# Designing a nanobody against a Paenibacillus tail fiber assembly protein

A tryptophan in a loop is the landmark of this site on a Paenibacillus tail fiber assembly protein. The starting nanobody covers it, along with neighboring strands and a short helix. All structures and outcomes here are computed, with each effect judged by comparing predicted interfaces, and nothing is measured.

Target sequence: MSKIGPKVYYRKTTGEVIYITSQVESPWAVETTKEQDMGFYPQLKGFDPEQVDVLKLEFDKYTEDFTRAKSYWVNPDTGKLEFAYVDTGESKPDYQAPLTEQVSDLKARQDSTEAALLALMDVTKA

Starting nanobody: QVQLQESGGGLVQPGGSLRLSCAASGSISGIEYMGWYRQAPGKQREPVAISNFLLITHYAEPVKGRFTISRDNAQNKVYLQMNSLKPEDTAVYYCWLLYGSLSGDSWGQGTQVTVSS

Predicted structure:
């Protein structure tokens, strides 16, 4: 079973998302190139390839973020996908890193703190 | 939200032919993948034929050379031509389409194919 994640096509200068390809799980799934995609999808036709970038995502990694978000973009300064989960009523969305990654980072910091505390406890037993 | 309806199944003798059709409620010219799956009684659903928008097409080994997947964008239909049918091909056949832009996939309700003397 081959798993191919979505590809996010966006404008380089603004980070505006133009089109997102499907993710697919199939024994015969085949990865496509930027040139093939830009020749096929109507939403990408007419763009100069130099004005468009692509961000390949892991299969199923951000499905919940896409489902819950109100909008999304690729931050042109970092090249990273960001989500706005709340409609603030303002003209510019409040973009942030994917909640999926924020939760993972917090868990990793929690585990590191616990490991450090255990190491200190061993030293003090002597 | 594309809805799919299969037709063209039925009872056929071994060595016979059937052509399955899958009618889509919207345009199919923008699909990334199209395919046919089948499920025999007591077995898991399995892929039969899958094609992408580059016309790269794959068939399950038991059907190679006998089945052909195709489409008609003007009529919004996908087909499976099944030749030299065998009793082992008896199953419910499902149409499957995948669209981009987070639209996801669509499945038909299935059509019965029975190959029996």

Numbering is sequential along each chain, without an antibody scheme. Every swap is in the binder, and each mutant is built on and compared with the current lead, initially the starting nanobody.

## CDR contacts around target F40 and W28

The first mutant combines F53→Y in CDR2 with L98→D in CDR3. Binder F53 rests against target T32 and F40, and L98 against target S22 and V24. Modeling suggests that the pair loosens binding, so it is dropped. No reliable pose emerges. Burying a carboxylate beside V24 could be costly, but this mutant cannot separate the two swaps.

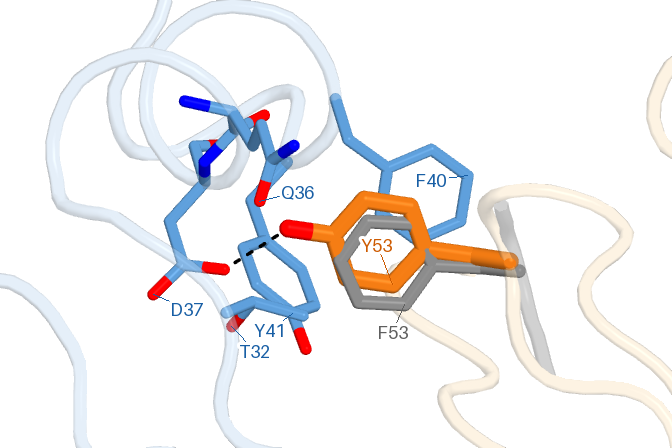
F53→Y near target T32, Q36, D37, F40 and Y41, with the old side chain gray, the new one orange and target residues blue. In every panel, a dashed line is a polar contact in that particular model; the text follows the consensus of the predictions, so the two can differ.

Next is G30→N in CDR1, where the glycine only grazes target F40. Introducing it raises predicted affinity, and this becomes the current lead. The asparagine also just brushes F40, so the contacts do not explain the gain.

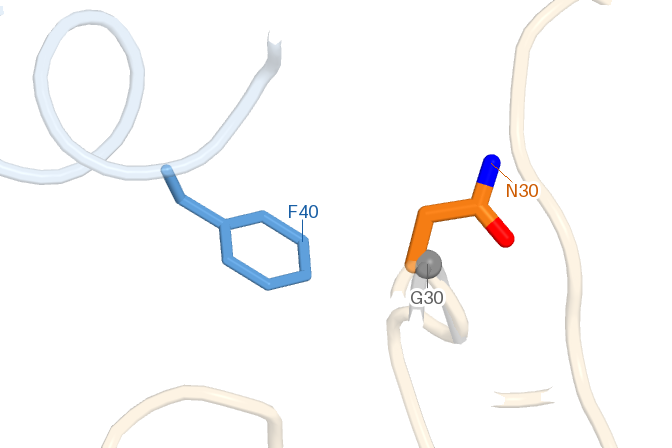
G30→N beside target F40.

I50→L changes a CDR2 residue lying against the landmark tryptophan, target W28. Checked in silico, it looks like a wash, and I50 stays. Leucine keeps the W28 contact, suggesting that the ring accepts either aliphatic shape. Elsewhere, binder Y33 gains contact with target A29, while binder I56 leaves target V30 and binder S101 loses its backbone hydrogen bond with target I20.

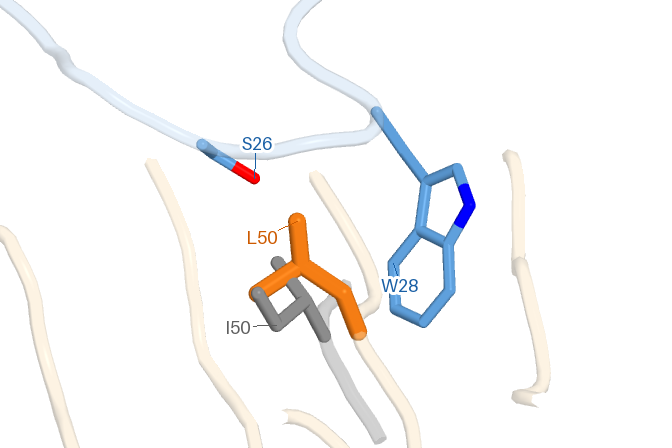
I50→L with target S26 and W28.

## CDR3 against the target's strands

G100→Q adds a side chain where the binder's backbone hydrogen-bonds to target S22. The swap is predicted to leave a weaker binder and is not kept. Glutamine reaches target Y19 and hydrogen-bonds to Q43, and binder E32 and S101 find new bonds to target Y19 and S22. However, position 100 loses its own S22 bond, and the S101–I20 backbone pairing and I56–V30 contact disappear. Glycine may allow a loop shape worth more than the added contacts.

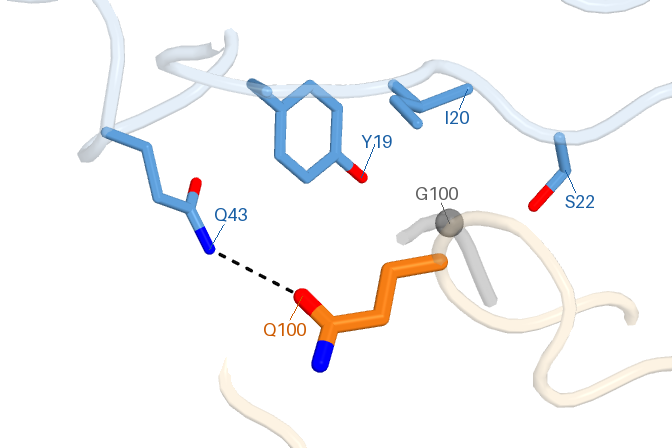
G100→Q with target Y19, I20, S22 and Q43.

W96→L shrinks the CDR3 side chain that leans on target V24. In the computed complex, this is a strongly affinity-reducing change, so W96 stays. The mutant has no dependable pose. Leucine is hydrophobic too, so the indole's size probably matters, either to cover V24 or to support the loop.

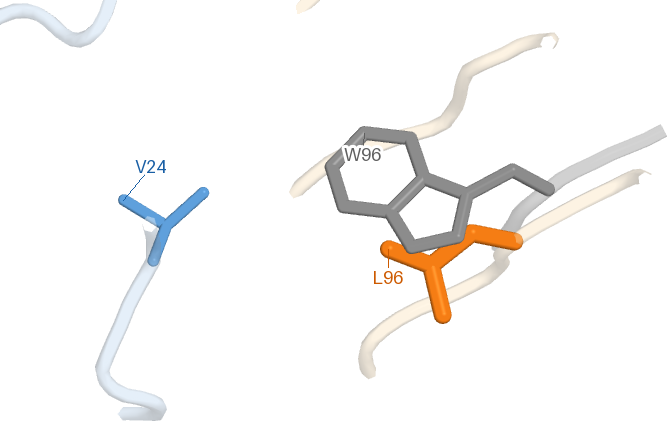
W96→L beside target V24.

## The helix facing CDR1 and CDR2

This mutant pairs I31→V with F53→Y. Binder I31 skims target F40, while F53 sits on T32 and F40. With both in place, the binder is predicted to outbind the current lead, and it takes over.

V31 still makes only glancing contact. Y53 keeps both of phenylalanine's partners, adds target Q36 and Y41, and hydrogen-bonds to the D37 side chain and the backbone of Q36 and D37. A hydroxyl-bearing ring suits this mix of aromatic and polar groups, making it the likelier contributor, though neither swap is tested alone. The result also points toward L98→D as the first mutant's problem.

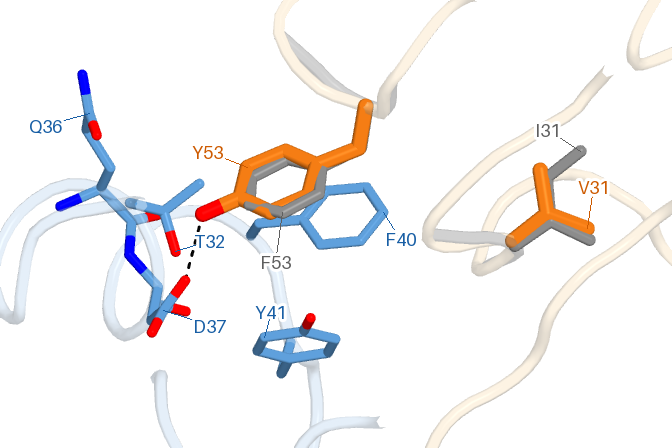
F53→Y and I31→V, with target T32, Q36, D37, F40 and Y41.

## CDR3 along target Y19 to E25

S101→G and D105→R come together. Binder S101 lies against target Y19 and pairs backbone to backbone with I20, while D105 has no consistent partner. The model suggests looser binding, and the pair is discarded. G101 keeps the I20 pairing and adds a backbone bond to target S22, and R105 bonds to the backbone of target E25. These contacts offer no clear reason for the decline.

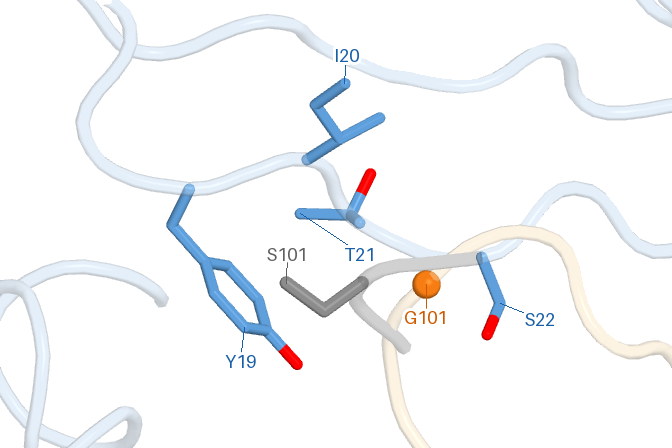
S101→G with target Y19, I20, T21 and S22.

Now S101→G goes in alone, removing the side chain that touches target Y19. Predicted affinity rises, making this the current lead. G101 holds the I20 pairing and forms a backbone hydrogen bond to Y19. Glycine's flexibility may let the main chain settle against the strand. The comparison also implicates D105→R in the previous loss, at least alongside G101.

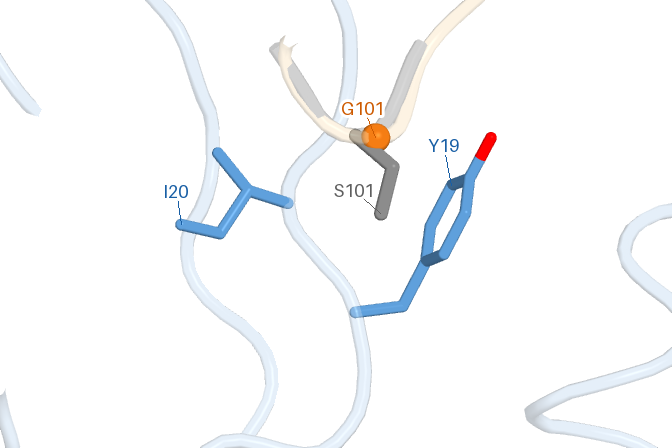
S101→G with target Y19 and I20.

L98→T puts a smaller, polar residue where leucine covers target S22 and V24. Computationally it looks like a downgrade, so L98 remains. Threonine loses V24 and hardly reaches S22. Binder G101 also loses its Y19 bond, although binder Y33 picks up target A29. Together with the aspartate mutant, this suggests that position 98 needs nonpolar bulk.

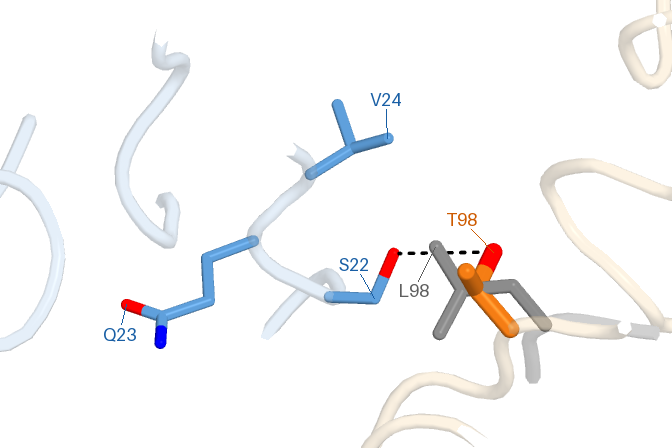
L98→T with target S22, Q23 and V24.

## Around target S22

E32→Y replaces a CDR1 glutamate that nestles against target T21, S22 and Y41, hydrogen-bonding to both side chain and backbone of S22 and to Y41. The result is expected to be a much weaker binder, and E32 is retained. The prediction settles on no trustworthy pose. A carboxylate can accept several hydrogen bonds in a small space, which a bulky phenol probably cannot reproduce here.

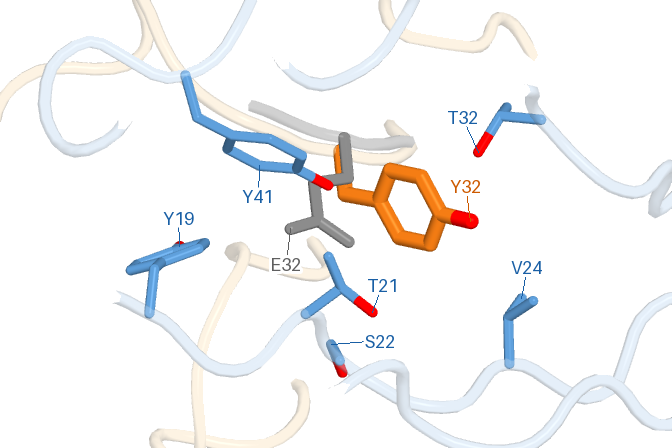
E32→Y with target Y19, T21, S22, V24, T32 and Y41.

Y99→V alters a CDR3 residue that has only fleeting contact with target S22 in the current lead. The modeled change is affinity-reducing and is dropped. Valine's contact is just as faint, so the interface gives no explanation. An effect on the loop's own shape is possible.

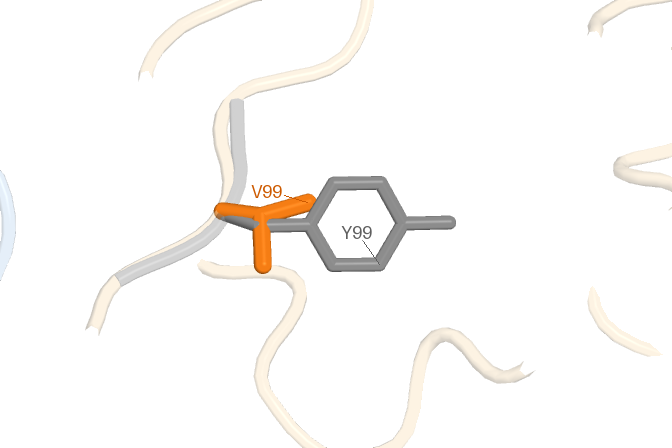
Y99→V, with no target residue close enough to be drawn.

## The W28 loop and its neighbors

Y59→R is combined with D105→R. Binder Y59 lightly brushes target W28, and D105 has no lasting contact. With both arginines, the model has the binder badly underperforming the current lead, so neither is kept. R59 only grazes W28, and R105 only grazes target V24 and E25. Three packing contacts vanish: binder E32, I56 and W96 with target T21, V30 and V24, respectively. The binder may be sitting differently. D105→R is already suspect, but its share is unknown.

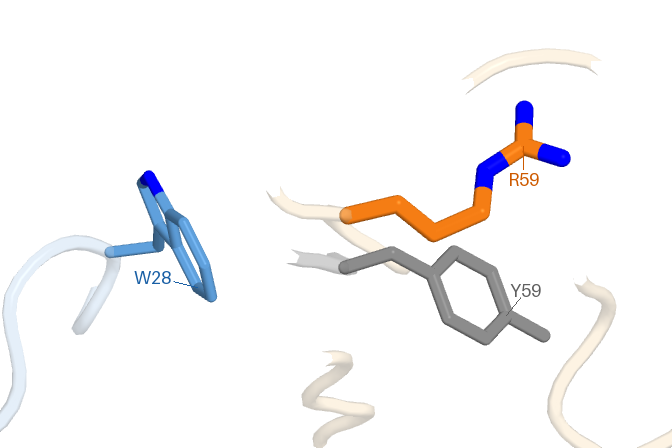
Y59→R beside target W28.

The next mutant joins I50→M, at the contact with target W28, to Y99→V, on the fringe of target S22. The modeled complex suggests looser binding, and the current lead stands. Methionine reaches target S26 as well as W28, and the backbones of binder V99 and G100 bond to S22, but the I56–V30 contact goes. Since Y99→V is unfavorable alone, methionine cannot be blamed on this evidence.

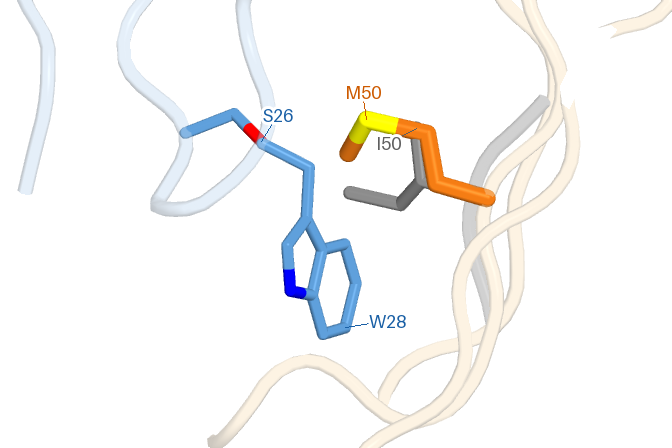
I50→M with target S26 and W28.

## The aromatic patches at target F66 and F40

L102→P changes the CDR3 leucine tucked against target I20, F66 and Y72. Introducing proline sharply lowers predicted affinity, so leucine stays. P102 makes no stable contact, and binder E32 loses its packing on target T21 and a hydrogen bond to S22. Proline likely falls short of this hydrophobic patch, and its constrained backbone may also distort the loop.

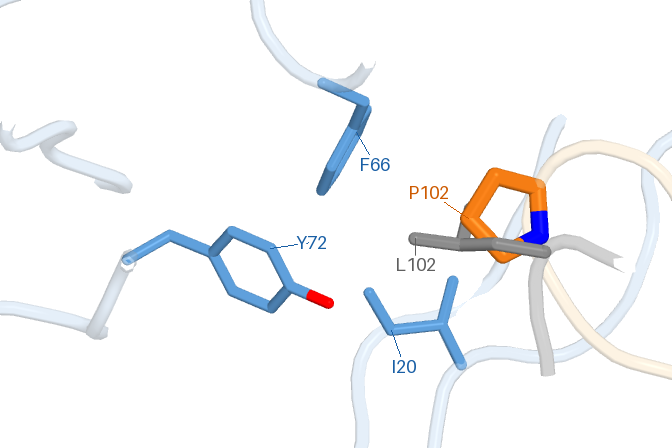
L102→P with target I20, F66 and Y72.

Y53→L removes the ring that contacts target T32, Q36, F40 and Y41 and hydrogen-bonds to Q36 and D37. In silico this looks like a downgrade, and Y53 is kept. Leucine still meets T32, F40 and Y41 but loses Q36 and all those hydrogen bonds. Binder N52 and L54 replace I56 against target V30, and binder Y33 gains target A29. Nonpolar packing alone seems insufficient for this partly polar helix.

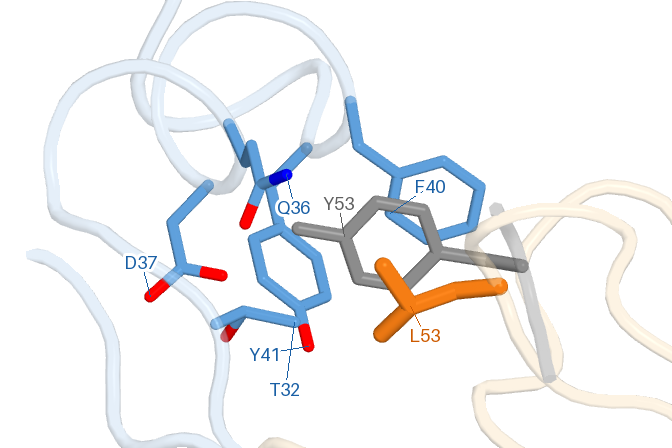
Y53→L with target T32, Q36, D37, F40 and Y41.

## What this target wants from a binder

The best design overall carries G30→N, I31→V, F53→Y and S101→G. It is predicted to bind far better than the start, with a confidently modeled interface.

Final nanobody: QVQLQESGGGLVQPGGSLRLSCAASGSISNVEYMGWYRQAPGKQREPVAISNYLLITHYAEPVKGRFTISRDNAQNKVYLQMNSLKPEDTAVYYCWLLYGGLSGDSWGQGTQVTVSS

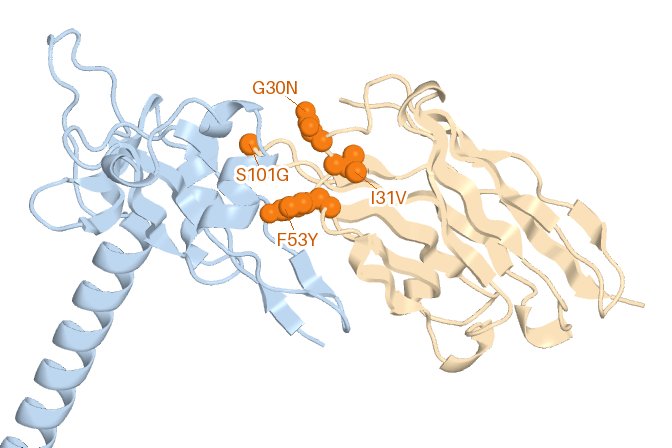
The whole final complex, with the target pale blue, the binder pale orange and side chains that differ from the start as orange spheres.

The predictions favor two polar anchors on the binder: a glutamate at 32 for target S22 and Y41, and a tyrosine at 53 that lies on target F40 while bonding to Q36 and D37. In CDR3 they favor large hydrophobic side chains, with W96 and L98 covering target V24 and L102 meeting target I20, F66 and Y72. Between these, glycines at 100 and 101 appear to help the backbone follow target Y19 and I20.

Target W28 is surrounded by binder P47, I50, H58 and A60, and isoleucine or leucine serves about equally at 50. Binder N30, which rests on target P42 in the final model, and Y99 are both preferred for reasons their mutants leave unclear.

The models argue against shrinking W96, making 98 polar, and placing tyrosine at 32, leucine at 53, valine at 99, glutamine at 100 or proline at 102. Arginine at 105 is also suspect, though it appears only in pairs. Extra hydrogen bonds do not ensure a predicted gain, so check what each swap disturbs elsewhere in the interface.